# Substitutions in an antibody Fv against an HTH iclR-type protein

The target is an HTH iclR-type domain-containing protein from candidate division MSBL1: MDKVIDEVLGPLADDYSIRILAATRDDGKTVRKLSRELDIPIATCYRRVKELVDANLLEVVDKKLTQEGKRATVLRTNVSFLQVSFEFEDRELKISIEPSEE

The starting Fv: VH: QVQLQESGPGLVKPSETLSVTCTVSGGSIAFRWYAWGWIRQPPGKGLEWIGSITLIVGPNYNPSLKSRVTISVDTSKNQFSLKLSSVTAADTAVYYCARGQFIIIIRRGIDVLVYFNHWGQGTLVTVSS VL: DIQMTQSPSTLSASVGDSVTITCRASQSIGDYLAWYQQKPGKAPKLLIYKASTLQSGVPSRFSGSGSGTEFTLTISSLQPDDFATYYCQQYYSSPTTFGQGTKLEIK

In silico complex, binder last:
């Protein structure tokens, strides 16, 4: 139960995390681009991205050289389907996650 | 392309422990969002689910075999294994390892529901004196 | 345990035919049903999941339908490669269980 809550439901209950996953479905994006597009404070965005990568919900797909000569990671969601549903009458919580095709 | 390959002894004596290992290539067993299962098929008969394991929930076993079954993962070798203790002739079967997609259901406890989209070739294990 | 009963046990057909295989569950399983194809000496291959969703790479002549307790697999315009044994699987309740199989033979 605690692992399910922490690793699955925790990220799904977080607005920033959901918006990051949605914004990276089609195209990979850097943390700075995500922070700007989603209006997420940059330090918070880095923390959420790290948490999502650690949970295998987000993956590094590229690294780009910035004009300052630094490397920026490009991130894309690695799930294609994510559903959480609760049936009150049966008291049933269902969690469905489908990885993107390899 | 993920690939699964079973390896095991082929012949096991009655009352001993059957042990089969599945080696995974082309993908990582440490990735959280797949289930890793064992299914067996006695010669000329149908399919029986033995159990599955996920990193999130741990092992989930068929109640008919639960007292004799252990499924474990070795992420360093990218392998998962089946041990079935106290075997009899009824345990003679082709043993398949498989990767599947799973659904977590929480009612009174945690259930993991699985269907399997990648299978190994299978390995015949015969229980005989 | 939920029992899955397939019919017919054996089905004979010719190339170009359309055939239907039925799977019945002993209680409602919603749409948590998968279909597999197995050829002699080979592992099962997933065809359909969630009763009607075609697995990637499976030809569109395969289709599935049903919910609750009654499900069908339809194969239109049979090809030589389609002669095999077919299994349904419920994944609504643990333990997941399979039907006994339907052997599709060439006439």
């Amino acid at each position: 139960m605690d692992k399910v809550i922490d690793e699955v439901l925790g990220p799904l209950a977080d607005d920033y995390s959901i918006r990051i996953l949605a914004a990276t479905r089609d195209d990979g994006k850097t943390v700075r681009k995500l922070s700007r597009e989603l209006d997420i404070p940059i330090a918070t965005c880095y923390r959420r991205v790290k948490e999502l990568v650690d949970a295998n919900l987000l993956e590094v797909v590229d690294k780009k050289l910035t004009q300052e000569g630094k490397r920026a990671t490009v991130l894309r969601t690695n799930v294609s389907f994510l559903q959480v549903s609760f049936e009150f009458e049966d008291r049933e919580l269902k969690i469905s996650i489908e990885p993107s095709e390899e | 392309q993920v690939q699964l390959q079973e390896s095991g002894p082929g012949l096991v004596k009655p009352s001993e422990t059957l042990s089969v290992t599945c080696t995974v290539s082309g993908g990582s067993i440490a990735f959280r969002w797949y289930a890793w299962g064992w299914i067996r098929q006695p010669p000329g008969k149908g399919l029986e689910w033995i159990g599955s394991i996920t990193l999130i929930v741990g092992p989930n076993y068929n109640p008919s075999l639960k007292s004799r079954v252990t499924i474990s993962v070795d992420t360093s070798k990218n392998q998962f294994s089946l041990k079935l203790s106290s075997v009899t002739a009824a345990d003679t079967a082709v043993y398949y390892c498989a990767r599947g997609q799973f659904i977590i259901i929480i009612r009174r406890g945690i259930d993991v529901l699985v269907y399997f989209n990648h299978w190994g070739q299978g390995t015949l294990v015969t229980v005989s004196s | 345990d939920i029992q899955m009963t397939q019919s017919p046990s054996t089905l004979s057909a010719s190339v170009g035919d359309s055939v239907t295989i039925t799977c019945r569950a002993s209680q409602s399983i919603g749409d948590y049903l998968a279909w597999y194809q197995q050829k002699p000496g080979k592992a099962p291959k997933l065809l359909i999941y969630k009763a009607s969703t075609l697995q990637s790479g499976v030809p569109s002549r395969f289709s599935g339908s049903g919910s609750g307790t009654e499900f069908t697999l339809t194969i239109s315009s049979l090809q030589p490669d389609d002669f095999a044994t077919y299994y349904c699987q419920q994944y609504y309740s643990s333990p997941t269980t399979f039907g006994q199989g339907t052997k599709l033979e060439i006439k």

Binder residues carry H: or L: for the heavy or light chain, target residues have no prefix, and numbering is sequential along each chain. CDR-H3 pairs backbone to backbone with the target strand R91 to P99, beside M1 and the N-terminal helix. CDR-H1 covers a patch formed by V8, N56, L57 and I97, while the light chain reaches K94. All structures and binding changes are computed, not measured.

Each mutant is compared with its parent, the best design so far.

## H:V57L, H:I104L and H:R107K

H:V57 grazes V4, H:I104 pairs with the I95 backbone, and H:R107 forms a salt bridge with E92. Compared with the parent, these substitutions produce looser predicted binding. No reliable pose emerges to show why.

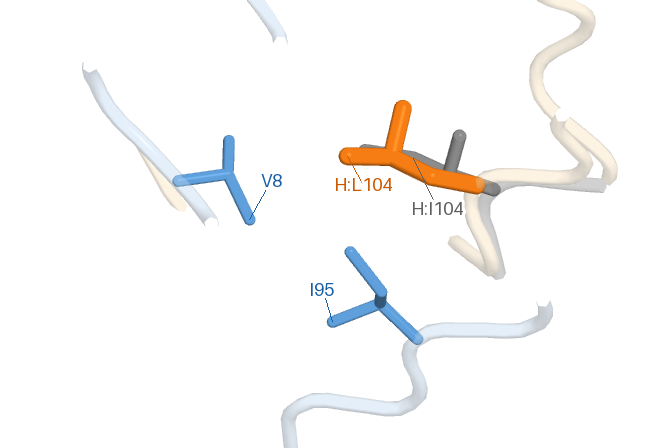
H:I104L near V8 and I95, with the old side chain gray, the new one orange and target residues blue. Throughout, dashed lines are the polar contacts of just the one model drawn; the text counts only contacts that most of the models share.

## H:F31W and H:R32K

H:F31 rests against N56, N78 and P99, while H:R32 bridges to E7 and contacts D54 through N56. The pair lowers modelled affinity from the parent's baseline. Lysine keeps the salt bridge but loses A55 and the backbone hydrogen bond to N56, and tryptophan loses P99. Either substitution could be responsible.

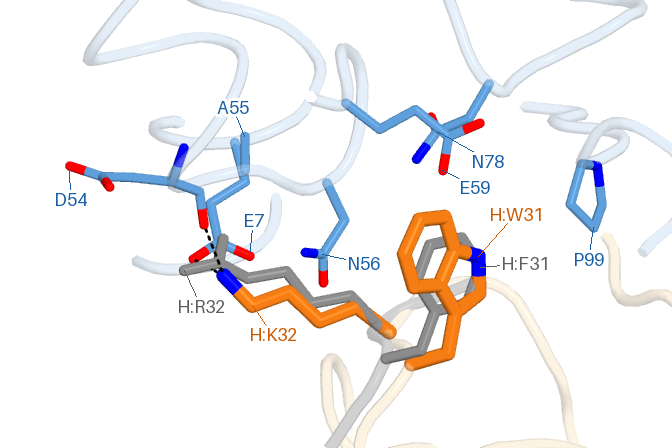
H:F31W and H:R32K with E7, D54, N56, N78 and P99.

## H:R99L and H:I104F

H:R99 makes a salt bridge with E102, and H:I104 bonds to the I95 backbone. The change sharply decreases predicted affinity. The mutant cannot be placed reliably, so lost charge pairing and crowding at the strand are only guesses.

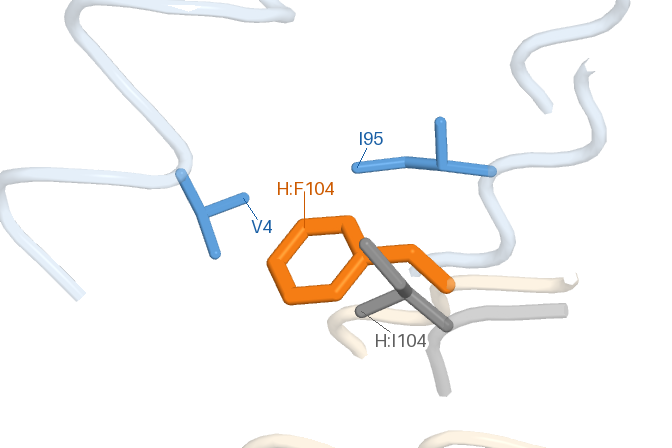
H:I104F laid onto the parent's pose, near V4 and I95.

## H:I56N, H:F102R and H:I104M

H:I56 lies against V4 and E7, H:F102 brushes I97, and H:I104 pairs with I95. According to the prediction, this mutant is far worse at holding the target. Its pose is uncertain, though polar groups may suit these largely hydrophobic surroundings poorly.

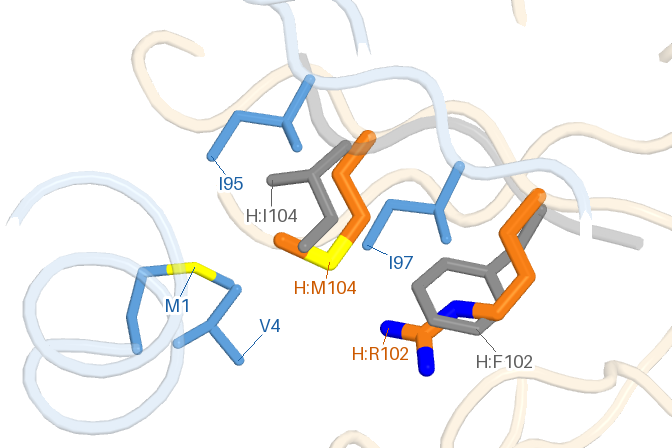
H:F102R and H:I104M with M1, V4, I95 and I97.

## H:F31Y and L:Y32Q

H:F31 touches N56, N78 and P99, and L:Y32 hydrogen-bonds to K94. The model expects binding to hold, and the parent stays. The new hydroxyl reaches the N78 backbone, but glutamine scarcely meets K94 and neighbouring CDR-H1 residues lose hydrogen bonds. Gains and losses plausibly cancel.

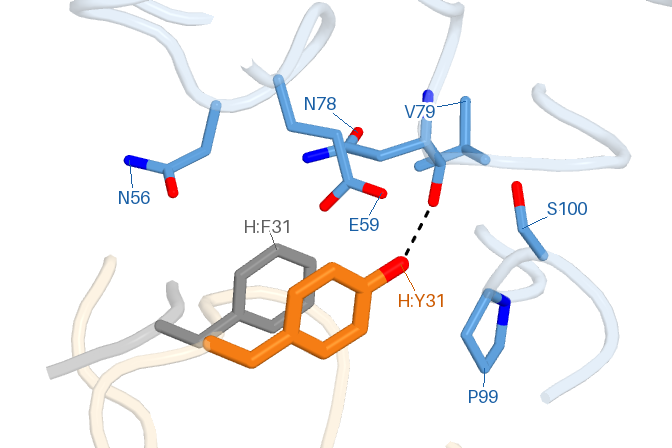
H:F31Y among N56, N78, V79 and P99.

## H:R99Y and H:I106V

H:R99 bridges to E102, while H:I106 contacts M1 and pairs with L93. In the model, this mutant engages the target much less strongly than the parent. There is no dependable pose to tell whether the missing charge or the shorter side chain matters more.

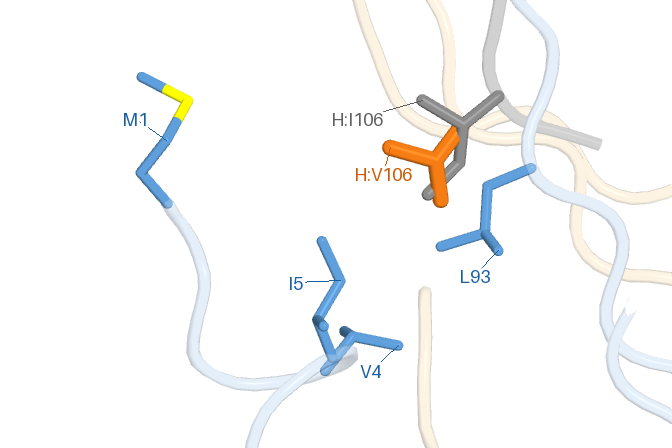
H:I106V beside M1, V4, I5 and L93.

## H:Q101N and L:Y32E

H:Q101 leans on E98, and L:Y32 hydrogen-bonds to K94. Compared with the parent, the pair produces tighter predicted binding, and both substitutions are carried forward. L:E32 forms a salt bridge with K94, the shorter H:N101 eases off E98, and L:K50 now bridges to that glutamate. Better charge pairing is the likely reason, though neither substitution is tested alone.

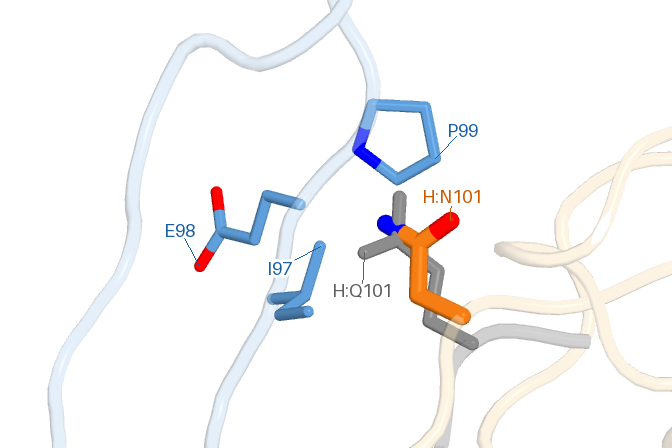
H:Q101N beside I97, E98 and P99.

## H:F102I and H:R108D

H:F102 skims I95 through I97, and H:R108 has no lasting contact. These substitutions keep computed affinity at the parent's baseline and are not retained. H:I102 packs against I97 and pairs with its backbone, while L:Y49 replaces L:K50 at E98. Losing that salt bridge may offset the added pairing.

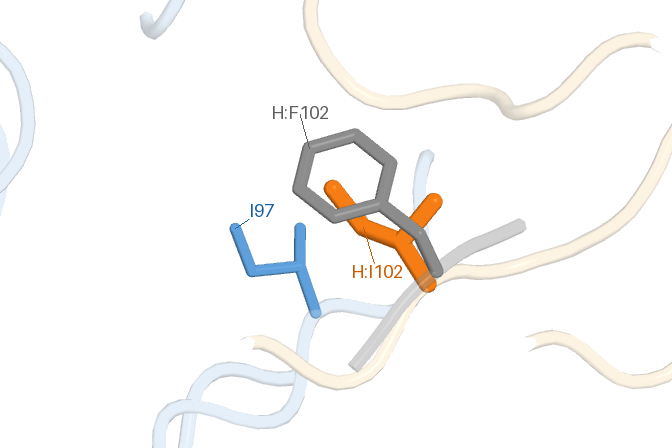
H:F102I next to I97.

## H:F102I and L:S93D

H:F102 only skims the strand, and L:S93 makes no stable contact. The change does not appreciably alter predicted affinity, so the parent stays. Isoleucine again pairs with I97, while hydrogen bonds around D54 to N56 rearrange. The extra pairing seems insufficient in this setting.

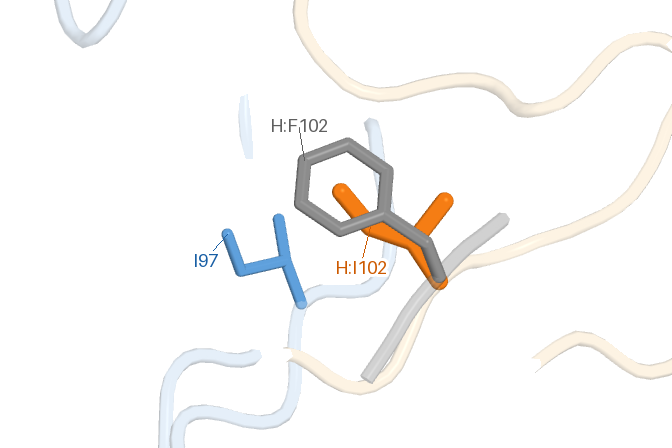
H:F102I with target residue I97.

## H:W33I and H:R107H

H:W33 covers V8, N56, L57 and I97 and bonds to the A55 and N56 backbone; H:R107 rests on E92. The prediction makes this mutant far worse at holding the target. No trustworthy pose results. Isoleucine may be too small for the patch and has no side-chain donor, but histidine could also contribute.

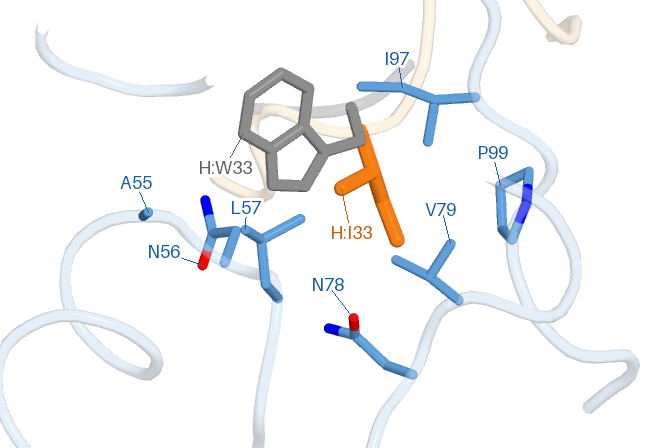
H:W33I with A55, N56, L57 and I97.

## H:W33Y, H:A35G and H:F102I

H:W33 occupies the patch around V8 and L57, H:A35 has no persistent contact, and H:F102 grazes the strand. The model expects binding to rise, and this mutant becomes the parent. Tyrosine preserves the packing and the A55 hydrogen bond, H:I102 pairs with I97, and H:I106 and H:I110 reach I5. Since earlier H:F102I mutants are neutral, the gain probably involves H:Y33 or H:G35, perhaps acting with the isoleucine.

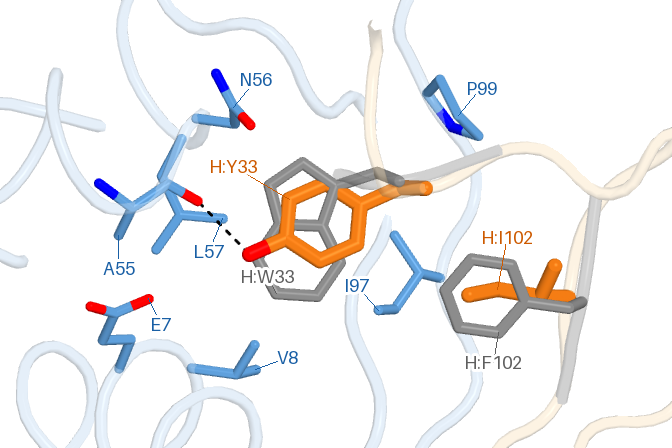
H:W33Y and H:F102I with V8, A55, N56, L57 and I97.

## H:I56L and L:Y92W

H:I56 sits against V4, and L:Y92 just reaches E92. This mutant is predicted to engage the target less strongly than the parent. Leucine keeps V4, tryptophan brushes K94, and H:I110 loses I5. These small shifts do not clearly explain the drop.

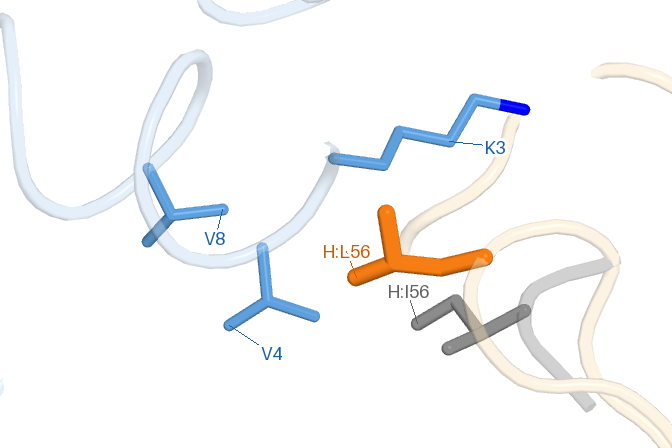
H:I56L near K3, V4 and V8.

## H:R32W, H:Y34F and L:D31S

H:R32 bridges to E7 and hydrogen-bonds to D54 and N56, H:Y34 lies on P99, and L:D31 has no regular partner. Against the parent, the set produces looser modelled binding. H:F34 keeps P99, but H:W32 turns to V8 and I97, while H:Y33 loses V8 and H:F31 loses N78 and P99. Besides forfeiting the salt bridge, tryptophan probably displaces its neighbours.

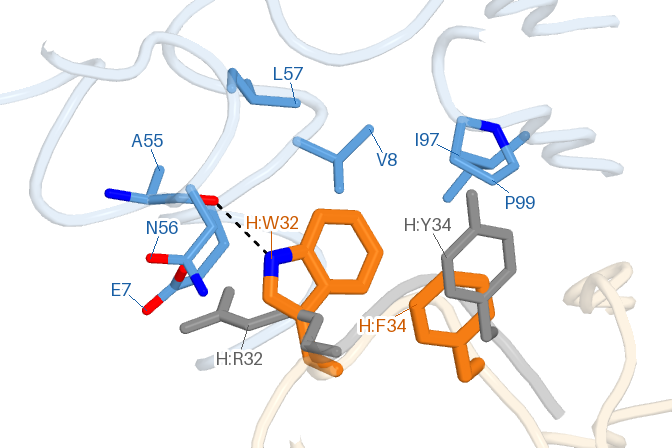
H:R32W and H:Y34F with E7, V8, A55, I97 and P99.

## H:I110P and L:K50N

H:I110 touches M1 and I5, and L:K50 hydrogen-bonds to Q83. The pair raises predicted affinity above the parent's, and both are kept. Proline retains M1, L:N50 has no consistent contact, H:I56 gains M1, and H:I104 gains M1 and I5. Proline may stiffen CDR-H3 in a shape that fits the target's N-terminus, although its effect is not isolated.

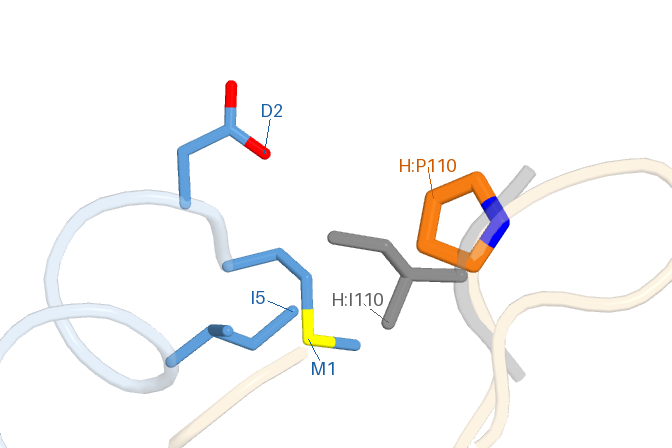
H:I110P beside M1, D2 and I5.

## H:N101D and H:R107K

H:N101 lightly touches I97 through P99, and H:R107 bridges to E92. The change decreases computed affinity. Aspartate puts a negative charge near E98, lysine hardly reaches E92, and a salt bridge between L:D31 and K94 disappears. Repulsion and lost ion pairs probably both contribute.

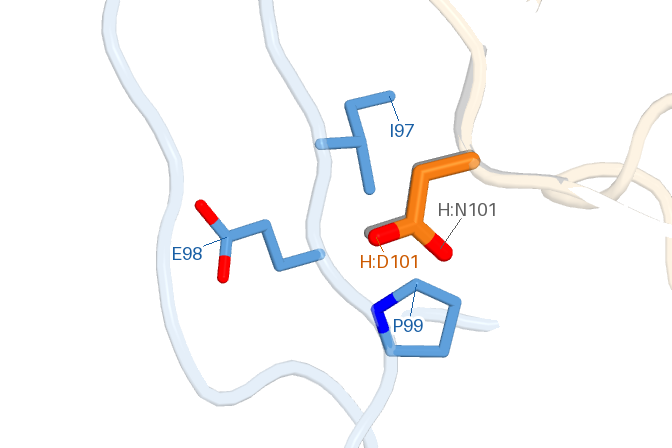
H:N101D beside I97, E98 and P99.

## H:Y33W and H:I102F

H:Y33 covers the V8 patch and bonds to the A55 backbone, while H:I102 pairs with I97. According to the prediction, restoring both starting residues makes the binder far worse at holding the target. Tryptophan still packs but bonds to N56 instead, phenylalanine loses the I97 pairing, and H:I56 and H:I104 leave M1. Earlier parents tolerate these residues, so their cost may depend on the surroundings, now including H:G35 and H:P110.

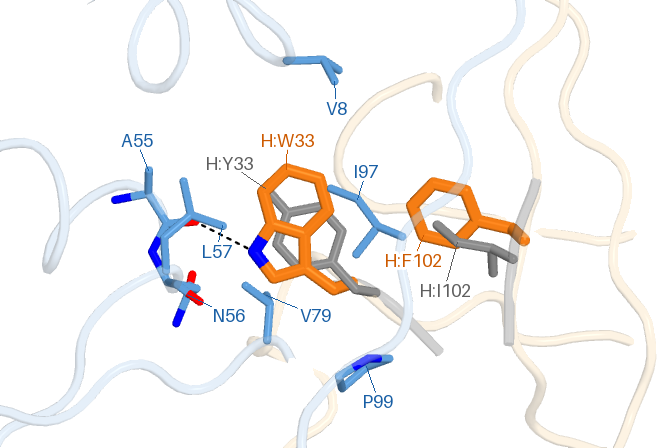
H:Y33W and H:I102F with V8, A55, N56, V79 and I97.

## The resulting design

The best design carries H:W33Y, H:A35G, H:Q101N, H:F102I, H:I110P, L:Y32E and L:K50N. Its predicted binding is far better than the starting Fv's, and its interface is modelled with confidence.

Its sequence: VH: QVQLQESGPGLVKPSETLSVTCTVSGGSIAFRYYGWGWIRQPPGKGLEWIGSITLIVGPNYNPSLKSRVTISVDTSKNQFSLKLSSVTAADTAVYYCARGNIIIIIRRGPDVLVYFNHWGQGTLVTVSS VL: DIQMTQSPSTLSASVGDSVTITCRASQSIGDELAWYQQKPGKAPKLLIYNASTLQSGVPSRFSGSGSGTEFTLTISSLQPDDFATYYCQQYYSSPTTFGQGTKLEIK

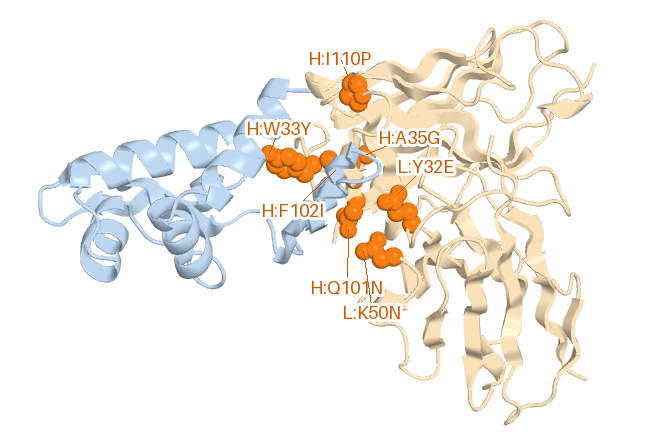
The final complex, with the target pale blue, the binder pale orange and side chains that differ from the start as orange spheres.

## What this target wants

The predictions favor a CDR-H3 that pairs with the target strand through H:I102, H:I104 and H:I106, opposite I97, I95 and L93. Beta-branched isoleucine suits an extended backbone and supplies hydrophobic packing, which H:I56 and H:P110 continue over M1. In CDR-H1, they favor aromatic rings at H:31 and H:34 against P99, and tyrosine at H:33, accompanied by H:G35, on the V8 and L57 patch.

Around this core, the favored charges are complementary: H:R32 for E7, H:R107 for E92, and L:D31 and L:E32 for K94, with a small neutral residue at H:101.

The predictions disfavor mutants that put an acid beside E98, a bulky ring at H:32 or an aliphatic residue at H:33, as well as those replacing H:I56, H:R99, H:I104, H:I106 or H:R107. Because the substitutions come in groups, each single-position preference remains an inference.